The target is a carboxymuconolactone decarboxylase family protein from an Acidobacteriota bacterium.

Target sequence: MVPILYRTLGHSPAALSAYLALNEKLLSATIGLALREKIALAISQTNGCGYCISAHSMLARMSGVDDKGVEDARAGRSSDMREAAALALAVMLVTDRGWVSDEHLAGARTAGLSDAELVEIVAIVATLTFSNYTNHLAHTEIDFPRAPYLPGE

Starting binder sequence: QLHPLSIEQFRELLRSLARFFRRRLKNFTPESREFLYEAADESGFDPFAWALRFLIRLAKMSDDKLEEFLDEFDDSTDYDEVIDAILRRVER

Co-folded model of the target and the binder:
């Protein structure tokens, strides 16, 4: 079975190429694969994309994230202070339509996020939003088993 | 609500995915690949394990072998027949 996301993007070679190129180039990001997958979970939970939550839960586990780490990341949380700041920034970018408070930005820098990593978080948010919205357009949630609900969902 | 891809669009999709995942094949350790295969077998059906299994097999095909598969199909061919043919012919 070819993932419905890719079949949906396949209607536009330009959109497919853009999506794949973004993902390929972000492999070079300094933020690291485990944190990238945690950001993907937080964004996908915020945007309500069950397809992406399920896919990135699997990818996070392949990157060494345990079940507690996956659940926390989906809720925008981490026990690591640097990761928690990255997740808070990513969620705020989504919920506030790209606006970030001076306080959150300062907090992210104090937690140890470099300028390069701050820009990478924006790129990751944009890339995940691309797939989240594509899956919403195509109604892909019906075709995949859902990730378990979070407590209080 | 979107229409299915034409067979020519589907062929180009498979070429694009093969090129993309071929570059990433080294990122899949033997342990992670084995986990995905075992999950698909034990559960009977795990869409993510099946999707990754398909993409890995597609990435392992040479360009010549992929074109041989694609040349066997035309406008009357069901996408599921193409996918099934790829899955059956390449195991690991």
């Amino acid at each position: 079975m070819v993932p419905i996301l890719y079949r949906t993007l396949g209607h536009s070679p330009a959109a497919l190429s853009a999506y794949l190129a973004l993902n390929e180039k972000l492999l070079s990001a300094t933020i690291g694969l485990a944190l990238r997958e945690k950001i993907a979970l937080a964004i996908s939970q915020t945007n309500g994309c069950g397809y992406c939550i399920s896919a990135h839960s699997m990818l996070a586990r392949m990157s060494g994230v345990d079940d507690k780490g996956v659940e926390d990341a989906r809720a925008g949380r981490s026990s690591d202070m640097r990761e928690a700041a990255a997740l808070a920034l990513a969620v705020m970018l989504v919920t506030d339509r790209g606006w970030v408070s001076d306080e959150h930005l300062a907090g992210a820098r104090t937690a140890g996020l470099s300028d390069a990593e701050l820009v990478e978080i924006v790129a990751i948010v944009a890339t995940l939003t691309f797939s989240n919205y594509t899956n919403h357009l195509a109604h892909t949630e019906i075709d995949f088993p859902r990730a378990p609900y979070l407590p209080g969902e | 609500q979107l229409h299915p891809l034409s067979i020519e669009q589907f062929r180009e999709l498979l070429r694009s995915l093969a090129r993309f995942f071929r570059r990433r094949l080294k990122n899949f350790t033997p342990e992670s690949r084995e986990f995905l295969y075992e999950a698909a077998d034990e559960s009977g059906f795990d869409p993510f394990a099946w999707a990754l299994r398909f993409l890995i097999r597609l990435a392992k095909m040479s360009d010549d072998k992929l074109e041989e598969f694609l040349d066997e199909f035309d406008d009357s061919t069901d996408y599921d027949e193409v996918i099934d043919a790829i899955l059956r012919r390449v195991e690991r």

Every structure and outcome described here is a computed prediction, and none rests on a binding measurement.

The first round changed the binder at Leu13→His, Phe21→Met and Phe48→Ser, and the variant scored below the parent sequence. In the first helix, Leu13 had rested against the target's Tyr6, Arg7 and Leu16, and Phe21 against its Tyr6. Phe48, in the third helix, had met the target's Phe144. The variant could not be placed reliably, but putting polar side chains at two hydrophobic contacts was a plausible cost.

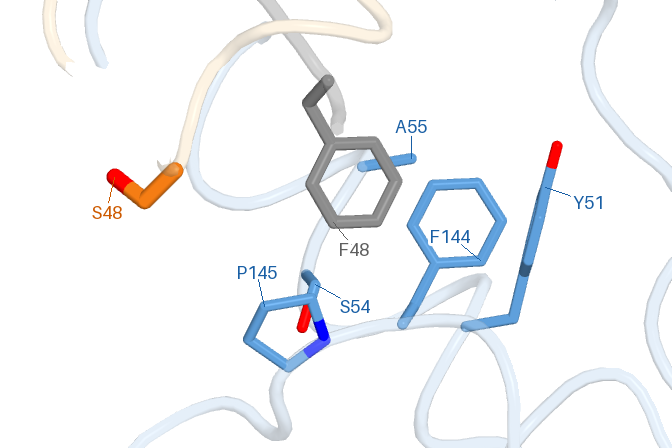
Phe48→Ser near the target's Tyr51, Ala55 and Phe144, with the variant laid onto the earlier pose, the old side chain gray, the new one orange and target residues blue. Here and below, any dashes link polar atoms that lie close in one sampled model; the description keeps to bonds found in a majority of the models.

Round two combined Phe20→Arg with Arg24→Phe and also scored below the parent. The binder's Phe20 had covered the target's Leu20, Asn23 and Glu24, while Arg24 lay along the target's Glu24 and Leu27. No dependable pose emerged. The exchange may have put a charge where a nonpolar ring fitted better.

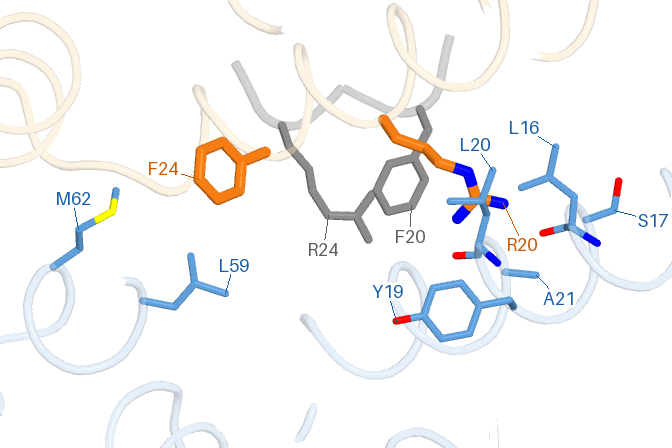
Phe20→Arg and Arg24→Phe near the target's Leu16, Tyr19 and Leu20, with the variant laid onto the earlier pose.

With Leu17→Ile and Phe48→Tyr, round three scored below the parent sequence. The original residues had touched the target's Tyr6 and Phe144, respectively, and the new binding mode was uncertain. Isoleucine branches closer to the backbone and tyrosine adds a hydroxyl, so either could have disturbed a close fit.

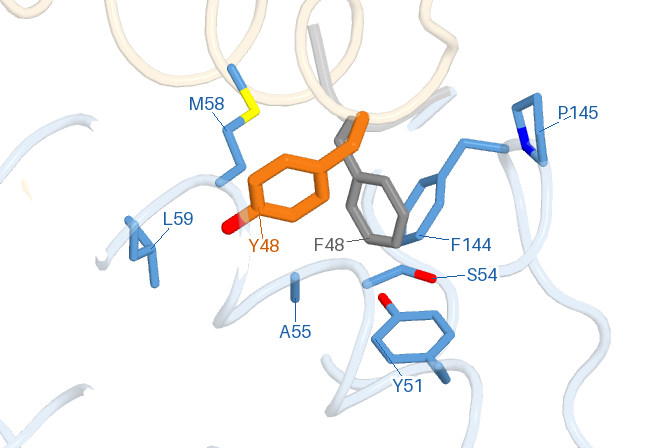
Phe48→Tyr beside the target's Tyr51, Met58 and Phe144.

Round four introduced Ser16→Ala, Arg24→Ser and Phe54→Leu, and scored about level with the parent, which was retained. Position 16 stayed marginal to the interface. Ser24 only grazed the target's Glu24 and Leu27, whereas Leu54 preserved the contact with its Val2. The binder's Phe28 and Ala39 picked up the target's Leu27 and Met62, respectively, and Leu55 lost the target's Pro3. Gains and losses may have balanced.

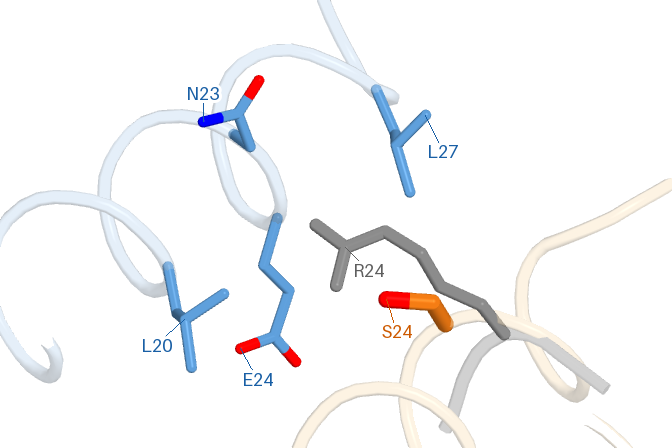
Arg24→Ser beside the target's Glu24 and Leu27.

Leu14→Phe and Phe48→Thr together scored below the parent in round five. Leu14 had only brushed the target's Val2, and the variant's placement was unreliable. Small, polar threonine would be a poor substitute for the ring that met the target's Phe144, although the added bulk at 14 could also have mattered.

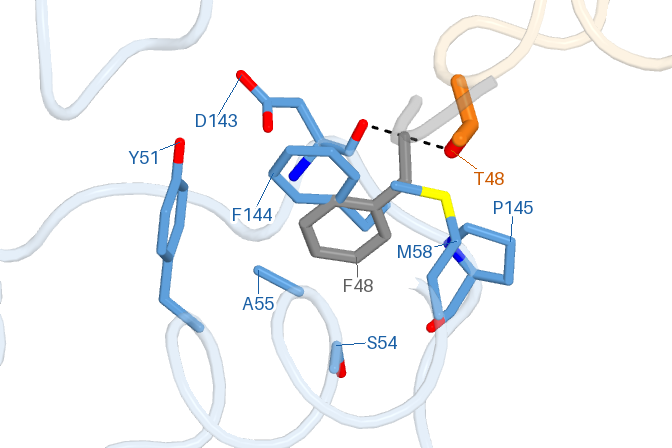
Phe48→Thr near the target's Ala55, Met58 and Phe144.

Round six made the changes Phe48→Leu, Phe54→Trp and Leu87→Val, and the result scored below the parent. It shrank the side chain facing the target's Phe144, enlarged the one facing its Val2, and trimmed one with no consistent target contact. All three stayed hydrophobic, which suggested that shape mattered, but there was no trustworthy pose to show how.

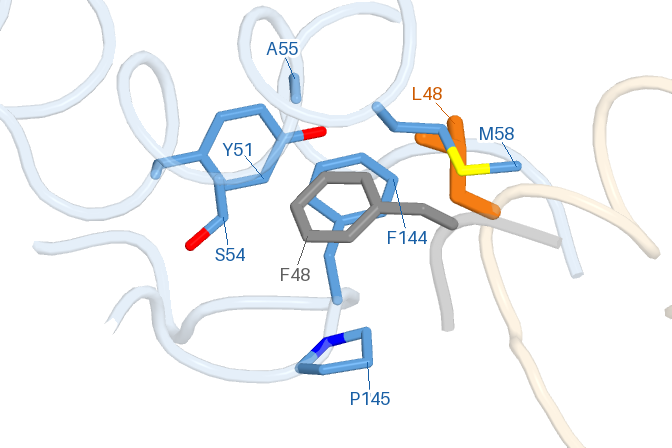
Phe48→Leu near the target's Ala55, Met58 and Phe144.

In round seven, Leu13→Phe with Phe20→Tyr scored below the parent sequence. The model left the binding mode unresolved. A rigid ring may have been awkward among the target's Tyr6, Arg7 and Leu16, or the new hydroxyl may have been poorly accommodated near its Leu20, Asn23 and Glu24.

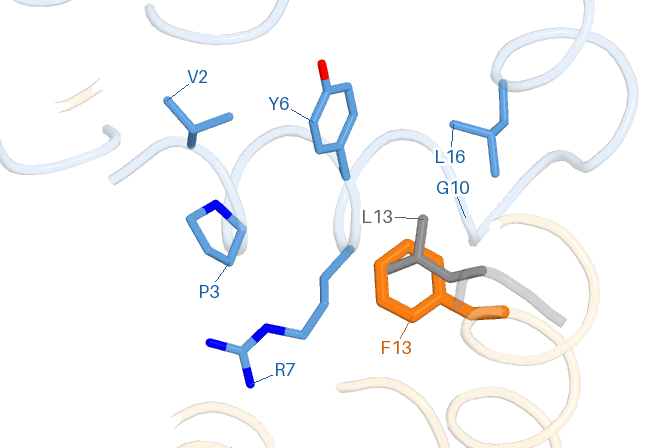
Leu13→Phe among the target's Tyr6, Arg7 and Leu16.

Round eight paired Leu2→Phe with His3→Gly in the binder's N-terminal loop, and scored above the parent. Leu2 had touched the target's His11, and the larger Phe2 reached its Thr8 and Leu137 as well. Gly3 kept the hydrogen bond to the target's His11, since a bond made through the backbone needs no side chain. The binder's Gln9 gained a hydrogen bond to the backbone of that histidine, while Phe10 lost the target's Val2. The ring's wider coverage was a likely benefit, though it was not tested alone. Both changes were carried forward.

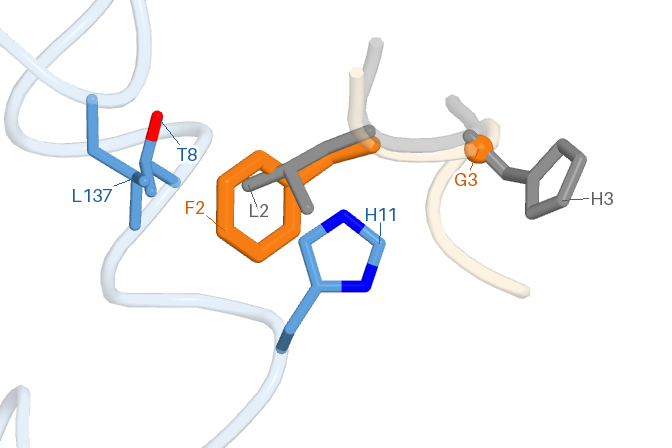
Leu2→Phe and His3→Gly with the target's Thr8, His11 and Leu137.

Phe20→Leu and Gly44→Ala, in round nine, scored far below the new parent sequence, and no convincing pose was found. Leucine offers less surface than the ring that had spanned the target's Leu20, Asn23 and Glu24. Gly44 had no regular target contact, but loop glycines often adopt backbone angles that strain alanine, so the fold might also have suffered.

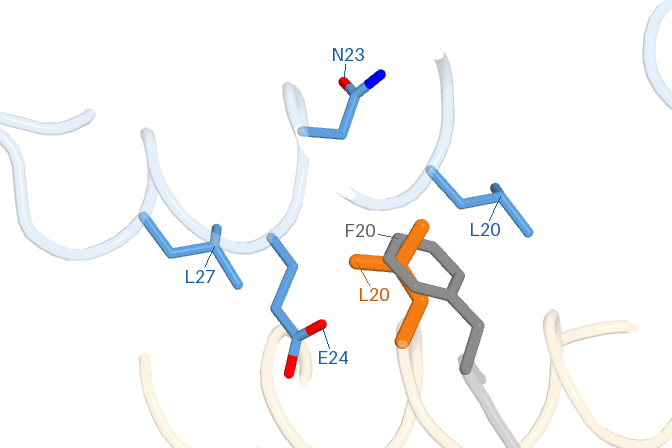
Phe20→Leu facing the target's Leu20, Asn23 and Glu24.

Round ten brought together Leu13→Phe, Arg23→Asn and Trp50→Leu, and scored below the parent. The binder's Arg23 had formed a salt bridge with the target's Glu24, which neutral asparagine cannot do, while Trp50 had only skimmed the target's Met1. With the pose in doubt, the lost charge and the ring at 13 were both possible causes.

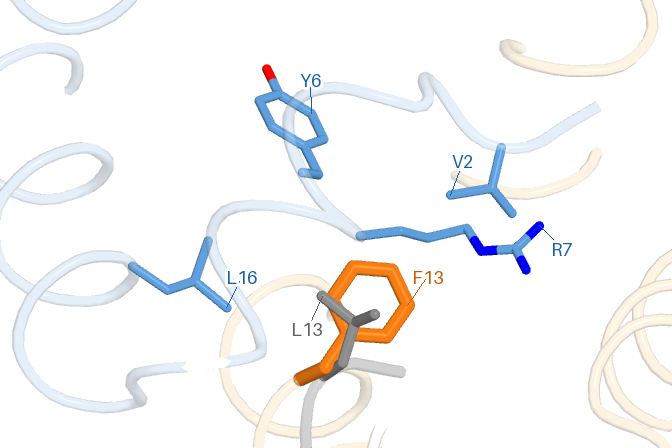
Leu13→Phe beside the target's Val2, Tyr6, Arg7 and Leu16.

The variant in round eleven, Leu17→Met with Arg53→Ile, scored below the parent. Met17 kept the target's Tyr6 and added its Val2, while position 53 remained off the interface. The binder's Phe10, Phe35 and Phe48 gained the target's Val2, Met58 and Ala55, respectively, but Gln9 lost its hydrogen bond to the target's His11. That loss may have outweighed the extra packing, though the contacts gave no clear answer.

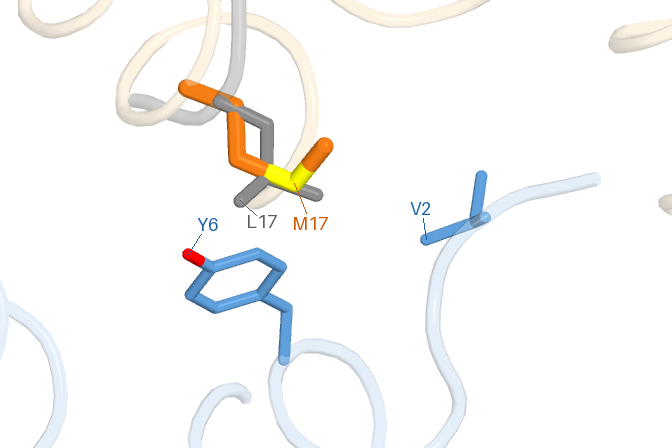
Leu17→Met against the target's Val2 and Tyr6.

Round twelve tested Gln9→Asn and Ala51→Glu, which scored above the parent sequence. The shorter Asn9 kept the hydrogen bond to the backbone of the target's His11 and also met its Pro13. In the third helix, Ala51 had touched just the target's Pro3. Glu51 kept that contact, reached the target's Phe144 and accepted a hydrogen bond from its Tyr51, and the binder's Phe54 gained the target's Met1. Glutamate probably suited the site because its carbon stem could pack while its tip met a hydroxyl. The pair shared the credit and entered the parent.

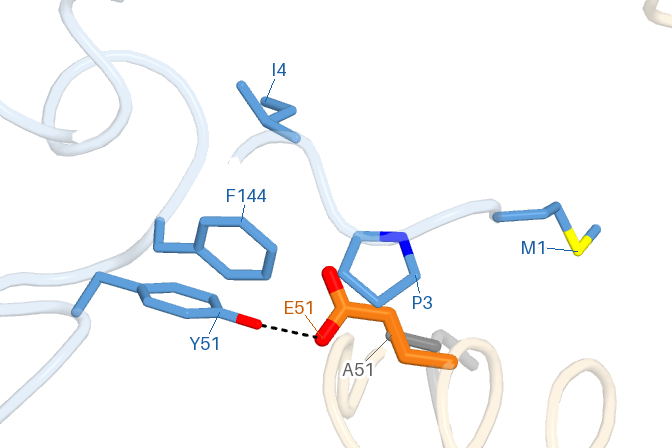
Ala51→Glu among the target's Pro3, Tyr51 and Phe144.

In round thirteen, Pro4→Arg and Phe35→Ala scored far below the parent. Position 4 hardly engaged the target's His11 either way. Phe35, in the second helix, had leaned on the target's Met62, whereas alanine made no lasting contact. The binder's Phe21, Phe28 and Phe54 also lost the target's Tyr6, Met62 and Met1, respectively. New contacts from Gln1 to the target's His139, Leu17 to its Leu20 and Phe48 to its Leu59 did not compensate. The missing ring may have braced the surrounding interface.

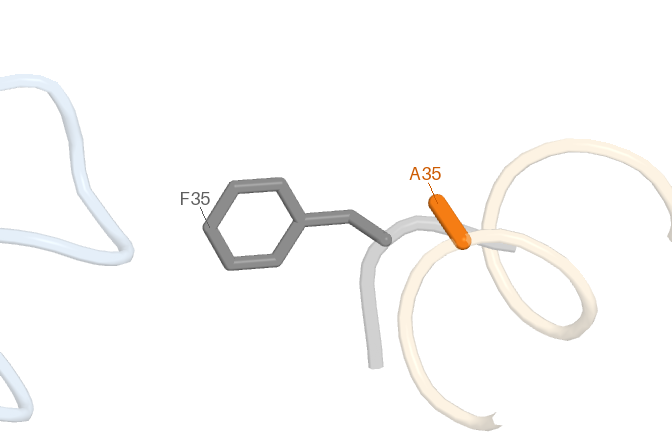
Phe35→Ala, with the old binder laid onto the new pose and no target residue close enough to be drawn.

Round fourteen combined Asn27→Leu, Ser32→Leu and Pro47→Ser, and scored below the parent. Position 27 stayed clear of the target. Leu32 pressed on the target's Met62, which serine had only grazed, but Phe35 lost that methionine and Phe54 lost the target's Met1. Ser47 gave up proline's contact with the target's Phe144. The leucine seemed to replace existing packing more than add to it.

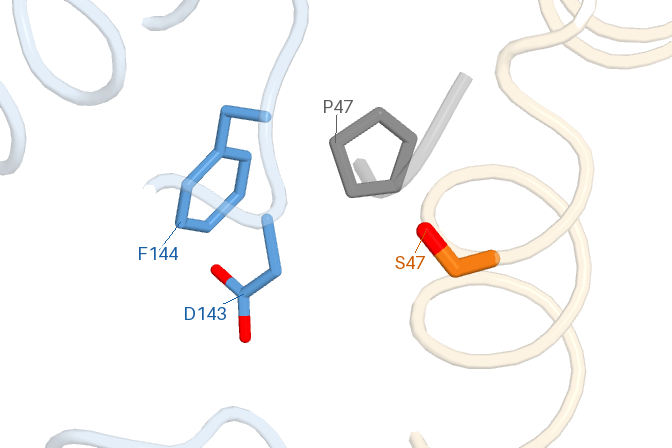
Pro47→Ser near the target's Asp143 and Phe144.

Phe20→Tyr, Phe28→Tyr and Glu51→Asp made up round fifteen, which scored below the parent sequence. Both tyrosines kept their predecessors' contacts, with no hydrogen bond to the target to repay the added hydroxyls. Asp51 still bonded to the target's Tyr51 and touched its Pro3, but no longer reached its Phe144. The binder's Asn9 lost its bond to the target's His11, while Arg24 gained a salt bridge with the target's Glu37. The shorter acid and the lost bond may both have contributed.

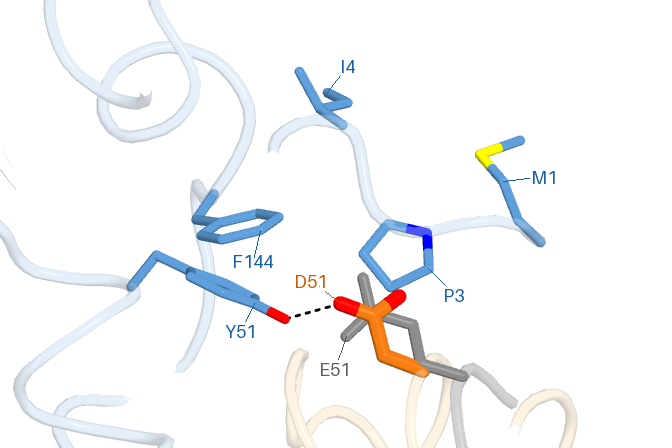
Glu51→Asp near the target's Pro3, Tyr51 and Phe144.

Round sixteen, with Leu13→Met, Phe28→Leu and Leu52→Ile, scored above the parent. In this parent, Leu13 had touched the target's Tyr6 and Leu16, and Met13 extended to its Val2 and Arg7 too. Leu28 largely withdrew from the target's Met62, and Ile52 stayed on its Met58. The binder's Leu17 gained the target's Leu20, and Phe35 its Arg61. Methionine's flexible chain may have fitted where the histidine and phenylalanine rings had not, although no variant isolated it. All three changes were kept.

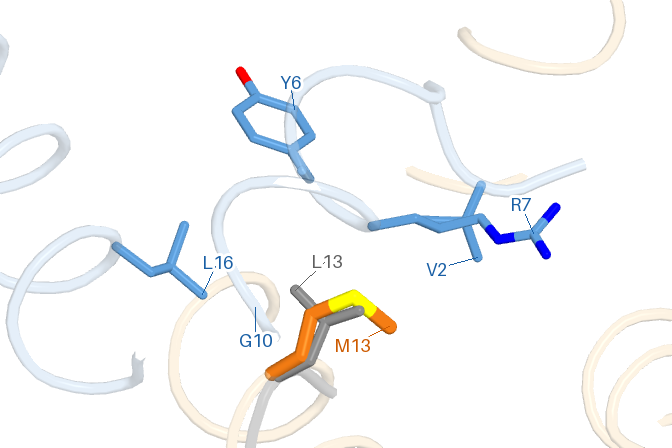
Leu13→Met among the target's Val2, Tyr6, Arg7 and Leu16.

For round seventeen the changes were Phe20→Asp and Phe35→Ala, and the design scored far below the parent. Asp20 retained packing only with the target's Leu20 and set a negative charge near its Glu24. Ala35 abandoned the target's Met58, Arg61 and Met62. The binder's Met13, Phe21 and Phe54 lost the target's Val2, Tyr6 and Met1, respectively. Charge repulsion probably compounded the removal of both rings.

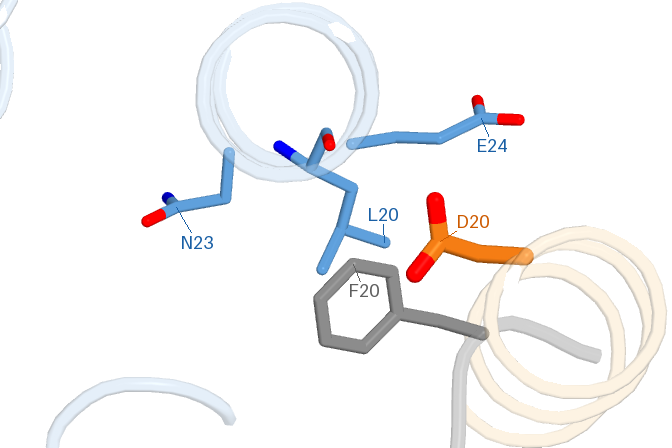
Phe20→Asp beside the target's Leu20, Asn23 and Glu24.

Round eighteen paired Ser32→Tyr with Phe48→Leu and scored below the parent sequence. Ser32 had by then formed a hydrogen bond to the backbone of the target's Met62, and tyrosine touched that residue without the bond. Leu48 kept the target's Phe144 but lost its Ala55 and Met58, and the binder's Phe35 slipped off the target's Met58 and Arg61. Together the changes appeared to loosen the packing around the target's Met58.

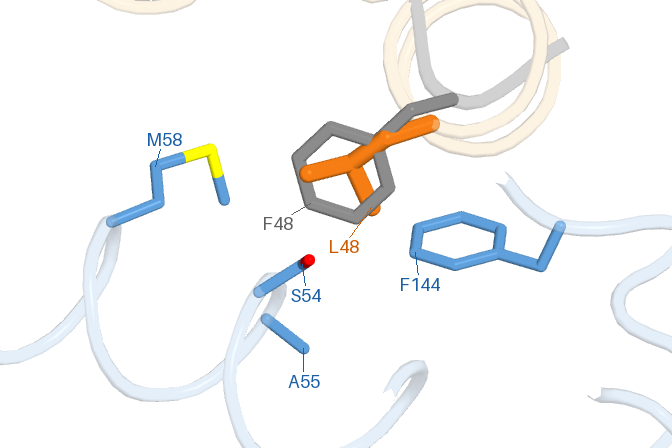
Phe48→Leu near the target's Ala55, Met58 and Phe144.

The best design came from round sixteen and scored far above the starting binder, with a confidently predicted interface. It carried Leu2→Phe, His3→Gly, Gln9→Asn, Leu13→Met, Phe28→Leu, Ala51→Glu and Leu52→Ile.

Final binder sequence: QFGPLSIENFREMLRSLARFFRRRLKNLTPESREFLYEAADESGFDPFAWEIRFLIRLAKMSDDKLEEFLDEFDDSTDYDEVIDAILRRVER

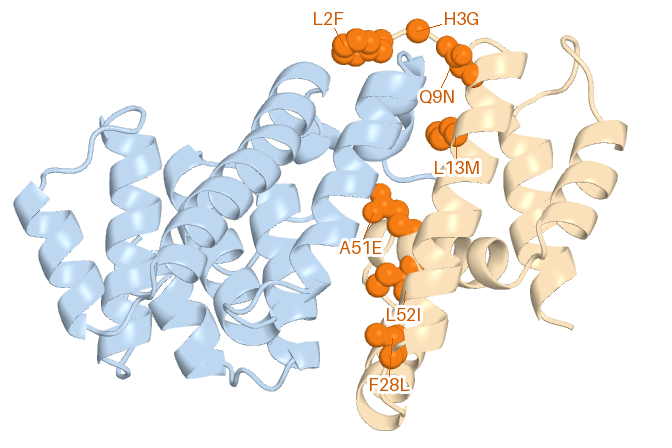
The whole final complex, with the target pale blue, the binder pale orange and the side chains that differ from the start as orange spheres.

Because changes were always tested in groups, the lessons for single positions are inferences. The predictions favor phenylalanine at binder position 20, over the target's Leu20, Asn23 and Glu24; at 35, against its Met58, Arg61 and Met62; and at 48, against its Ala55, Met58 and Phe144. Every variant that replaced one of these rings scored below its parent. Around the target's Val2 and Tyr6, they favor flexible methionine at binder position 13, supported by Leu17, Phe21 and a hydrophobic residue at 54.

Near the target's His11, they favor an aromatic ring at binder position 2, a backbone hydrogen bond from 3 and a short amide at 9. The other favored polar contacts are a glutamate at 51 long enough to pack while bonding to the target's Tyr51, serine at 32 for the backbone of its Met62, and arginine at 23 for its Glu24. The predictions weigh against rings at binder position 13, bulk at 32, small or polar replacements at 20, 35 and 48, and especially a negative charge beside the target's Glu24.